# Design review: a nanobody against a tail fiber assembly protein

Target, a tail fiber assembly protein: MAIYFKDGFYHDDFGGFVPKGAVEISEEKYVELLEGQAKGKQIIGDSTGNPVLVEPQPSPAHELKEGEWIISPSKLTALLNEQRAAVWEKIKQNGTIIYAVACM

Starting nanobody (VHH): QVQLQESGGGLVQPGGSLRLSCAASGSTFIVFYMGWYRQDPGKGRELVALITSKGREIYAGSVKGRFTISRDNAKNTVYLEMSSLKPEDTAVYYCNAVVSRRGYPSSPFWGQGTQVTVSS

Modelled complex:
Amino acid sequence: MAIYFKDGFYHDDFGGFVPKGAVEISEEKYVELLEGQAKGKQIIGDSTGNPVLVEPQPSPAHELKEGEWIISPSKLTALLNEQRAAVWEKIKQNGTIIYAVACM
Amino acid sequence: QVQLQESGGGLVQPGGSLRLSCAASGSTFIVFYMGWYRQDPGKGRELVALITSKGREIYAGSVKGRFTISRDNAKNTVYLEMSSLKPEDTAVYYCNAVVSRRGYPSSPFWGQGTQVTVSS
Repeated sequence: MAIYFKDGFYHDDFGGFVPKGAVEISEEKYVELLEGQAKGKQIIGDSTGNPVLVEPQPSPAHELKEGEWIISPSKLTALLNEQRAAVWEKIKQNGTIIYAVACM
Repeated sequence: QVQLQESGGGLVQPGGSLRLSCAASGSTFIVFYMGWYRQDPGKGRELVALITSKGREIYAGSVKGRFTISRDNAKNTVYLEMSSLKPEDTAVYYCNAVVSRRGYPSSPFWGQGTQVTVSS
């Protein structure tokens, strides 16, 4: 039995289905990946298609770049706009009109 | 549609023994890996023992020499014989099975967990 990775894991014993371009990995590597996933890490493909463990996404404003989570300015802006909209909807739901600019 | 049925957890004194079992059932599938993980309070879930379809046994260092994993492939059942139990072994123990179904990537399935408490 061999183990393959391409956006998921495949074993060649069941019907012989392995997607084209999948990368073969050892059982030792597979167990390492399972241990990391059980501890909350994520499995992604690196630039050669090999599976690697990364920390889970720290926030919705983070994007993964070359194995590192970095803040995306556009995602941060989108997150802040969502938070403003959510606050505004909560104010409308309560029937309260806010004249916040009156104190500027 | 794979279901995992765990049994054998409970309260035991230090130095005591327990045997956990877990059976995988459901419609057509092949079980590649079966094993046990545990979750300590305040920590993530960690591997305790794993047994592959070829019978290779893998243990966490903290349980090596005290725990024994085995499987019955005909029954899709995994066992964990735990001996020389310590208070540090207190945790919820989760059965895990990695299965394959025709036309799908292999998937891990988890039991609901069984409590093991080692207390004097």

The site on the target combined a helical face running from Glu27 to Lys39, a strand carrying Phe9, Tyr10 and His11, the following loop with Asp12, Asp13 and Phe14, and the amino terminus. Numbering is sequential along each chain and follows no antibody scheme.

In the starting design, the nanobody's framework and second binding loop (CDR2) lay against the helix. CDR1 reached from the helix to the acidic loop, and CDR3 met the strand. All structures and binding outcomes described here were computed, and none was measured.

## 1. p.Ile58Ser and p.Ser106Tyr

In predicted binding, p.Ile58Ser with p.Ser106Tyr was a step backward from the starting design. Ile58 in CDR2 had rested against target Val31, while Ser106 in CDR3 had hydrogen-bonded to target His11 and the Phe9 backbone. The variant could not be placed reliably on the target. Lost hydrophobic contact or a bulky ring crowding the strand could have been responsible, and neither change was kept.

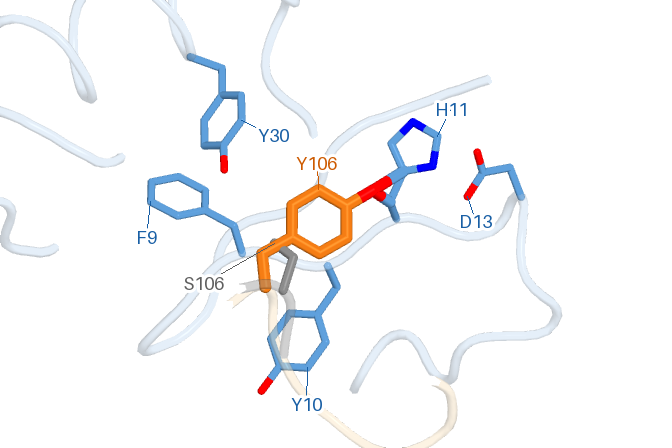
The p.Ser106Tyr change, with the old side chain gray, the new one orange, and target Phe9, Tyr10, His11, Asp13 and Tyr30 blue. The close-ups each come from a single predicted structure, whose polar contacts are dashed; the text counts only contacts that most of the models share.

## 2. p.Tyr33Gln

The modelled grip of the p.Tyr33Gln variant neither tightened nor loosened. In CDR1, Tyr33 had lain against target Glu27 and Tyr30 and hydrogen-bonded to Glu27. Glutamine bonded to Tyr30 instead. Elsewhere, binder Leu50 eased away from target Val31, and binder Ser106 rearranged its bonds to the strand. The new polar contact may have offset the loss of the ring. The starting design was retained.

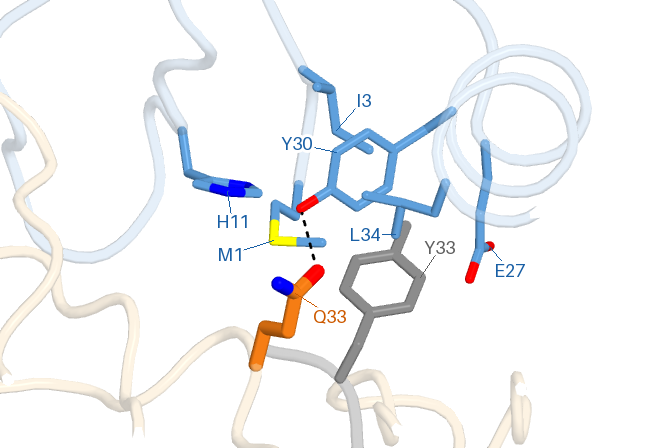
The p.Tyr33Gln change near target His11, Glu27 and Tyr30.

## 3. p.Thr28Glu and p.Ser106Arg

Together, p.Thr28Glu and p.Ser106Arg were predicted to make the binder less sticky than the starting design, and both were dropped. Thr28 in CDR1 had made no consistent contact, whereas Ser106 had bonded to the target strand. No dependable binding orientation emerged. A long, charged arginine in the small serine's place seemed the likelier cause, although it was not tested alone.

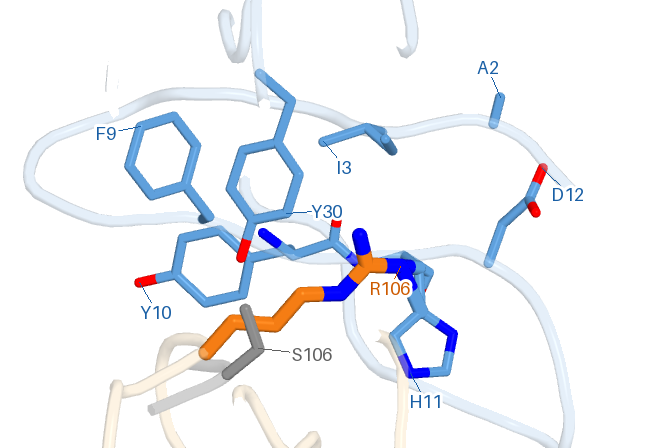
The p.Ser106Arg change near target Phe9, His11, Asp12 and Tyr30.

## 4. p.Thr52Lys and p.Ser106Gln

For computed binding, p.Thr52Lys with p.Ser106Gln was a setback, so the starting design stood. Thr52 in CDR2 had touched target Glu27, and lysine could in principle have paired with that acid, but the model was too uncertain to show new contacts. Tyrosine, arginine and glutamine at binder position 106 had now all accompanied losses, suggesting limited room beside the strand.

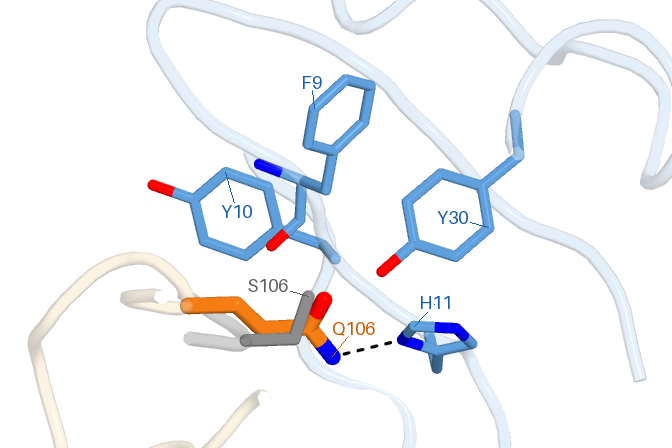
The p.Ser106Gln change near target Phe9, Tyr10, His11 and Tyr30.

## 5. p.Arg56Phe and p.Arg102Glu

With p.Arg56Phe and p.Arg102Glu, the predicted grip loosened relative to the starting design. Arg56 in CDR2 had formed a salt bridge with target Glu28, and Arg102 in CDR3 had grazed target Phe14. The variant had no clear placement and was set aside. Removing positive charges while adding a negative one plausibly suited this acidic site poorly.

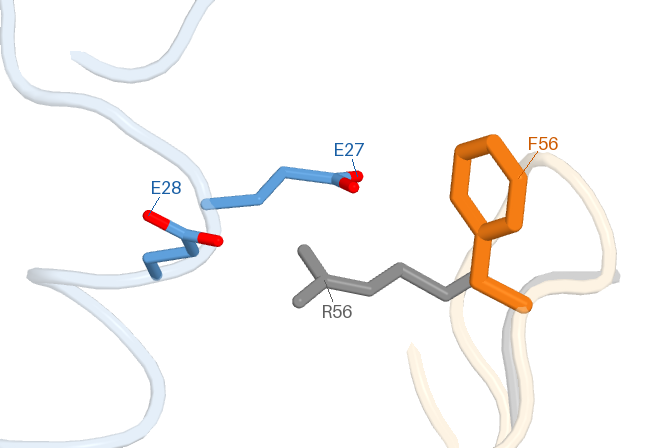
The p.Arg56Phe change, overlaid on the earlier design's pose, beside target Glu27 and Glu28.

## 6. p.Tyr33Pro

The p.Tyr33Pro change left the binder less sticky in the predictions, and the starting design remained the best design so far. Tyrosine's contacts with target Glu27 and Tyr30 gave way to an uncertain complex. Unlike the tolerated glutamine, proline offers no side-chain hydrogen bond and restricts the backbone, and either property might explain the difference.

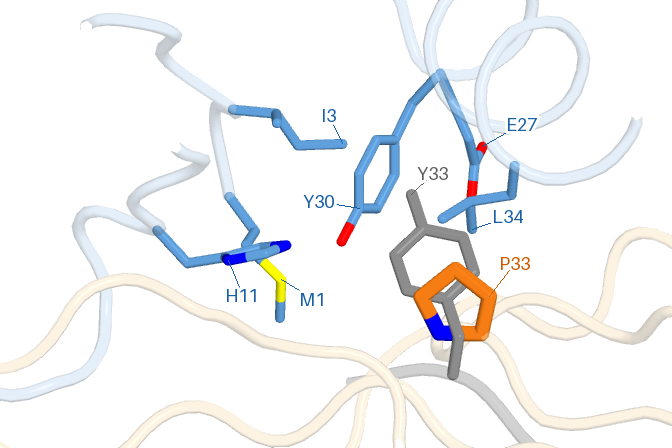
The p.Tyr33Pro change near target His11, Glu27 and Tyr30.

## 7. p.Thr52Arg and p.Ser100Gln

In terms of predicted binding, p.Thr52Arg with p.Ser100Gln was an improvement over the starting design. Where threonine had simply leaned on target Glu27, Arg52 added a salt bridge to it and reached target Met1. In CDR3, Ser100 had only brushed target Phe14, but Gln100 hydrogen-bonded to the backbone of target His11.

Binder Leu50 lost its close contact with target Val31, and binder Ser106 its bond to His11. The longer polar side chains apparently more than compensated, though their contributions could not be separated. Both changes were carried forward.

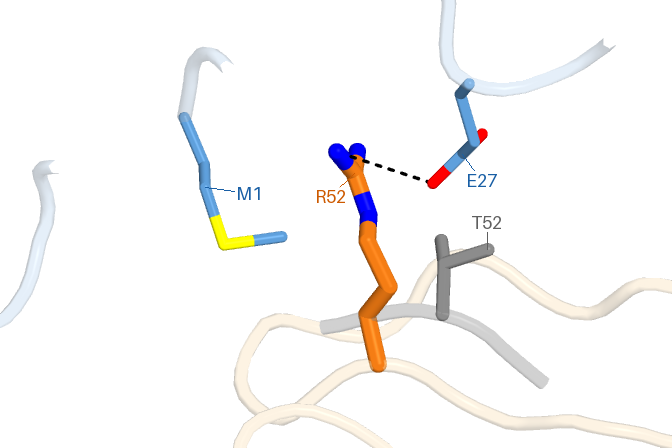
The p.Thr52Arg change beside target Met1 and Glu27.

## 8. p.Leu50Ile

The computed grip of the p.Leu50Ile variant was about the same as that of the best design so far. Leu50 in CDR2 had skimmed target Val31 and Leu34, and isoleucine skimmed only Val31. Exchanging similarly sized hydrophobic residues at a marginal contact seemed to matter little, and leucine stayed.

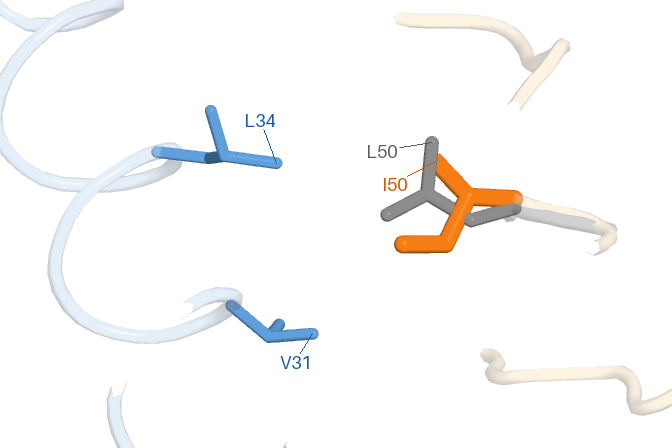
The p.Leu50Ile change beside target Val31 and Leu34.

## 9. p.Leu50Phe

By prediction, p.Leu50Phe rendered the binder far less sticky than the best design so far, and it was discarded. Leucine had made only light contact with target Val31 and Leu34, yet the phenylalanine variant found no convincing fit. Light contact need not mean spare room: the ring may have crowded the helix or neighbouring binder residues.

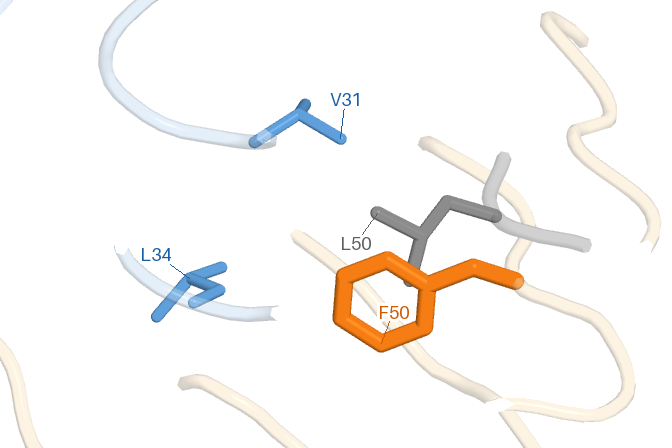
The p.Leu50Phe change beside target Val31 and Leu34.

## 10. p.Arg56Tyr and p.Ile58Asp

In modelled binding, p.Arg56Tyr with p.Ile58Asp was a large step backward. In the best design so far, binder Arg56 formed a salt bridge with target Glu27, and binder Ile58 covered target Val31. The variant's own contacts could not be trusted. Losing the charge pair while setting an acid against a hydrophobic patch probably hurt, and neither change was kept.

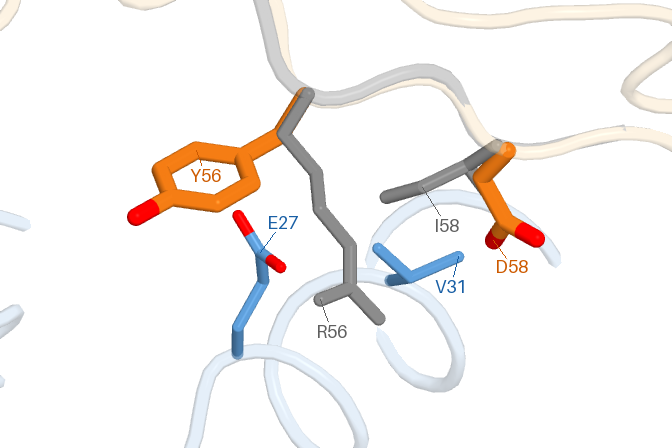
The p.Arg56Tyr and p.Ile58Asp changes, overlaid on the earlier design's pose, beside target Glu27 and Val31.

## 11. p.Leu50Val and p.Ser106Gly

The predicted grip loosened sharply with p.Leu50Val and p.Ser106Gly, leaving the best design so far unchanged. Binder Leu50 had lightly met the helix and Ser106 had bonded to the backbone of target Phe9, but the variant's position was unresolved. Glycine cannot crowd the strand, so any harm at position 106 more likely came from a missing hydroxyl or a looser backbone. The shorter valine may also have contributed.

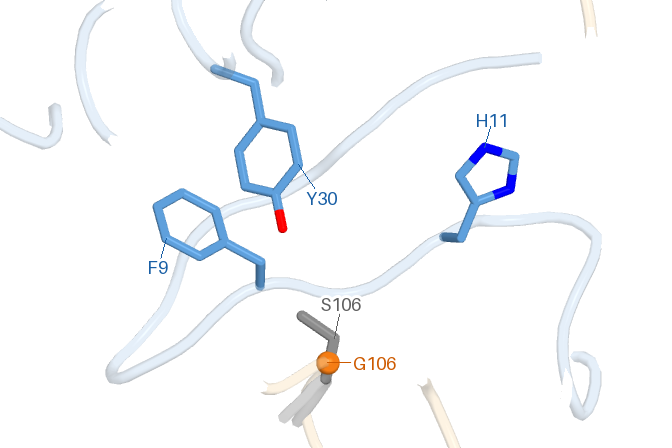
The p.Ser106Gly change near target Phe9, His11 and Tyr30.

## 12. p.Arg52Lys and p.Arg56Asn

The pairing of p.Arg52Lys and p.Arg56Asn was computed to be less sticky than the best design so far. Lys52 preserved the salt bridge to target Glu27 but lost contact with target Met1, while Asn56 gave up its predecessor's bridge to Glu27 and found no regular partner. A new contact between binder Arg102 and target Phe17 apparently did not make up the difference. The arginines at 52 and 56 were retained.

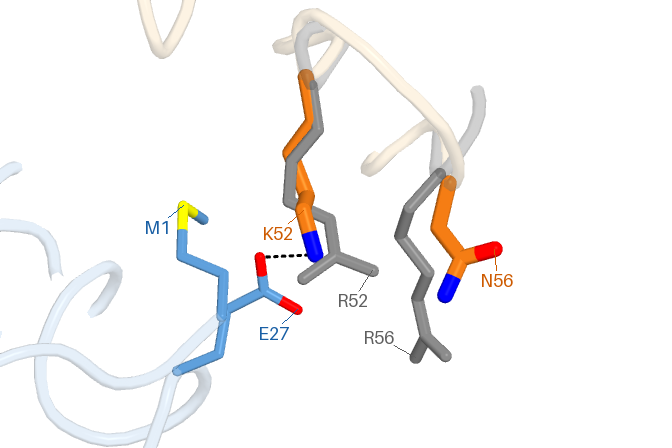
The p.Arg52Lys and p.Arg56Asn changes beside target Met1 and Glu27.

## 13. p.Phe32Asp and p.Gly103Asn

For predicted binding, p.Phe32Asp with p.Gly103Asn fell far behind the best design so far and was dropped. Phe32 in CDR1 had nestled against target Met1, His11 and Asp13, while Gly103 in CDR3 had just reached target Phe17. No reliable complex was obtained. Repulsion between the new aspartate and target Asp13 was one possible cause, and losing glycine's backbone freedom was another.

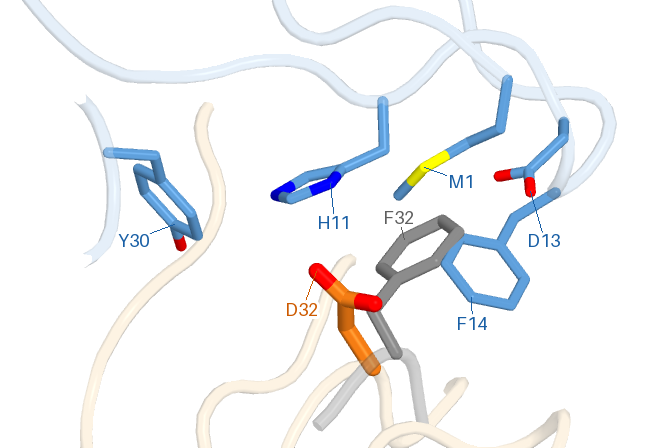
The p.Phe32Asp change near target Met1, His11, Asp13 and Phe14.

## 14. p.Val98Ile and p.Tyr104Gly

With p.Val98Ile and p.Tyr104Gly, both in CDR3, the modelled grip tightened over the best design so far. Val98 had by then only grazed target His11 and Tyr30, whereas isoleucine settled against target Tyr30 and Leu34. Position 104 brushed target Tyr10 both before and after. Binder Ser106 regained its bond to His11, and binder Phe32 lost contact with target Met1.

Isoleucine's extra carbon may have filled a hydrophobic gap, or glycine may have let the loop sit better. Both changes were carried forward.

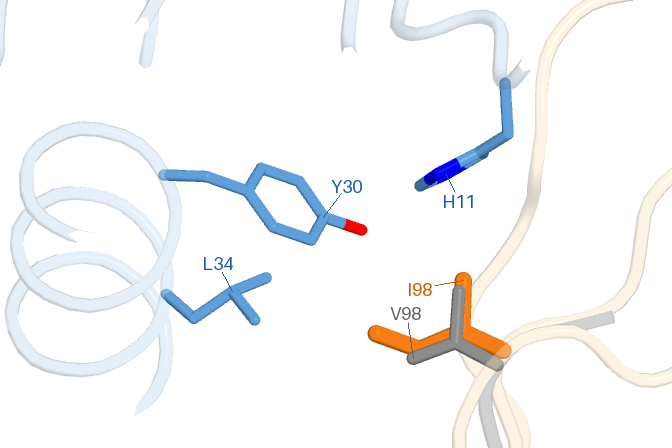
The p.Val98Ile change beside target His11, Tyr30 and Leu34.

## 15. p.Gln100Met and p.Gly104Arg

Introducing p.Gln100Met and p.Gly104Arg was predicted to leave the binder much less sticky than the best design so far. Binder Gln100 had bonded to the backbone of target His11, and Gly104 had scarcely met target Tyr10. The variant's placement was doubtful. Methionine lacks glutamine's hydrogen-bonding amide, and arginine may have crowded the loop, so either could have mattered. Neither was adopted.

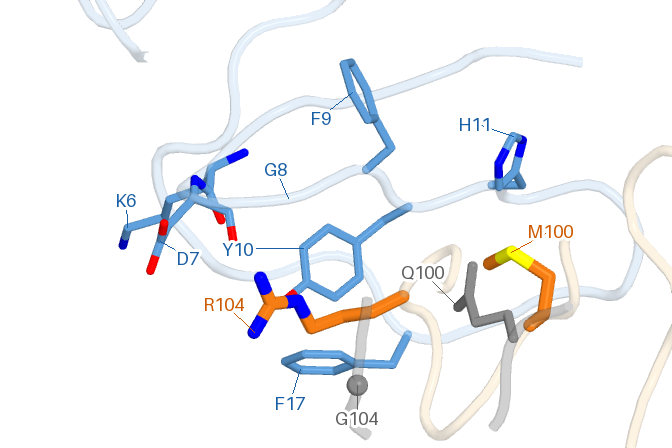
The p.Gln100Met and p.Gly104Arg changes, overlaid on the earlier design's pose, near target Tyr10, His11 and Phe17.

## 16. p.Arg52Gly and p.Ile98Met

In computed binding, p.Arg52Gly with p.Ile98Met was a large loss against the best design so far, and both were rejected. Glycine removed the salt bridge and close contact with target Glu27. Methionine only skimmed target Tyr30 and Leu34, where the branched isoleucine had fitted closely. Binder Phe32 regained target Met1 and binder Arg56 moved against Glu27, but these adjustments were apparently not enough.

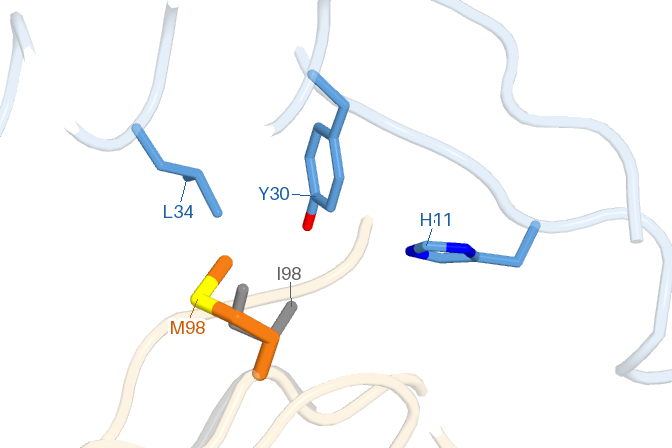
The p.Ile98Met change beside target His11, Tyr30 and Leu34.

## 17. p.Val31Ile

The expected grip of the p.Val31Ile variant was neither tighter nor looser than that of the best design so far. This position in the binder's CDR1 made no lasting target contact with either side chain, consistent with the neutral result. Binder Arg52 gained a salt bridge to target Asp13 while lying less closely against target Glu27. Valine was retained.

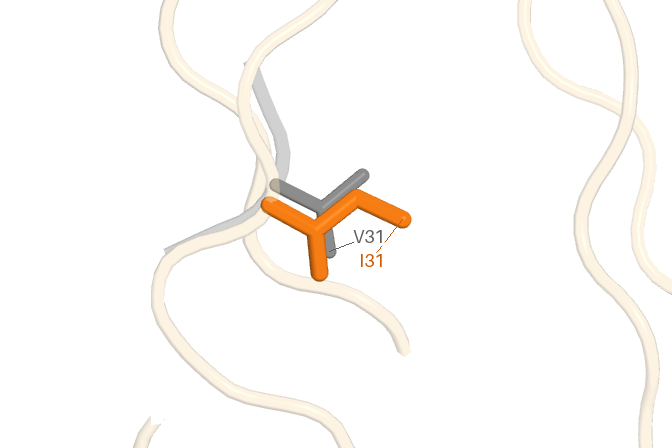
The binder's p.Val31Ile change, with no target residue near enough to draw.

## 18. p.Phe32Pro

In the predictions, p.Phe32Pro made the binder stickier than the best design so far, and it was kept. Proline maintained contact with target His11 and Asp13 but gave up target Phe14. Binder Arg52 left target Glu27, gaining a salt bridge to target Asp12 and a hydrogen bond to the target Ala2 backbone. Binder Tyr33 reached target Ile3, while binder Ile98 lost its close contact with target Leu34.

The benefit therefore seemed indirect: a smaller, more rigid residue may have let its neighbours settle differently.

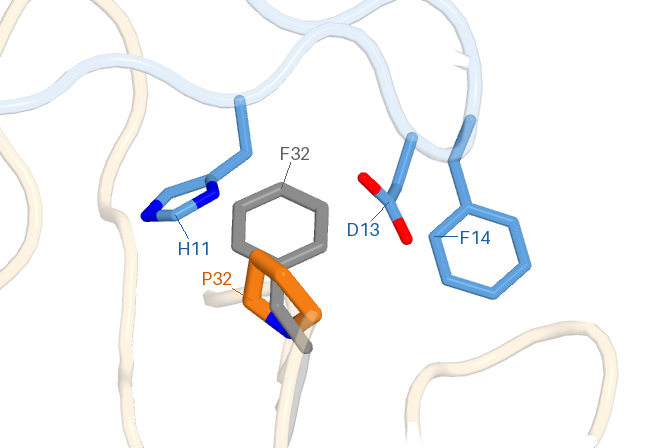
The p.Phe32Pro change beside target His11, Asp13 and Phe14.

## The resulting design and the target's preferences

The best design overall was variant 18, carrying p.Phe32Pro, p.Thr52Arg, p.Val98Ile, p.Ser100Gln and p.Tyr104Gly. Its predicted binding was far better than that of the starting design, although confidence in the modelled interface was moderate.

Final nanobody: QVQLQESGGGLVQPGGSLRLSCAASGSTFIVPYMGWYRQDPGKGRELVALIRSKGREIYAGSVKGRFTISRDNAKNTVYLEMSSLKPEDTAVYYCNAIVQRRGGPSSPFWGQGTQVTVSS

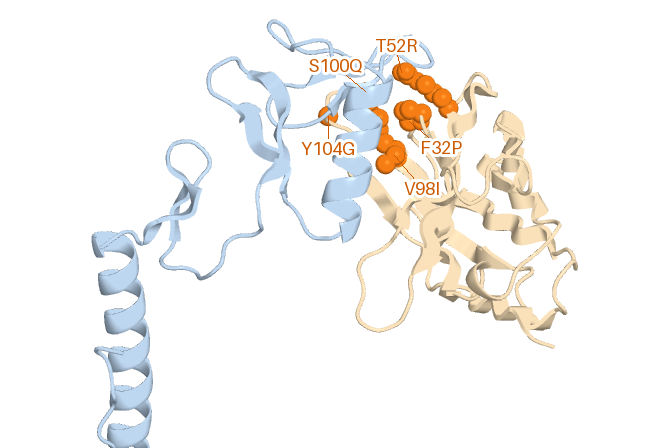
The whole final complex, with the target pale blue, the binder pale orange, and side chains that differ from the start as orange spheres.

The predictions favored long, positively charged side chains in CDR2 facing the target's acids. In the final model, binder Arg52 paired with target Asp12 and Asp13, and binder Arg56 with target Glu27. In CDR1, they favored compact proline at 32 and a hydrogen-bonding side chain at 33, where tyrosine and glutamine had fared alike.

Along the target strand, they favored polar residues able to bond to the backbone: a small serine at binder position 106 for target Phe9, and a longer glutamine at 100 for target His11 and Phe17. Medium-sized, branched hydrophobic residues suited binder positions 50, 58 and 98, with Ile58 ending against target Glu27 and Val31, and Ile98 against target His11.

The clearest things to avoid were phenylalanine at binder position 50 and proline at 33, each tested alone. Evidence from paired changes was less direct, but the predictions also disfavored replacing Ser106 or Gln100, removing the CDR2 arginines, and placing acids at binder positions 32 or 58.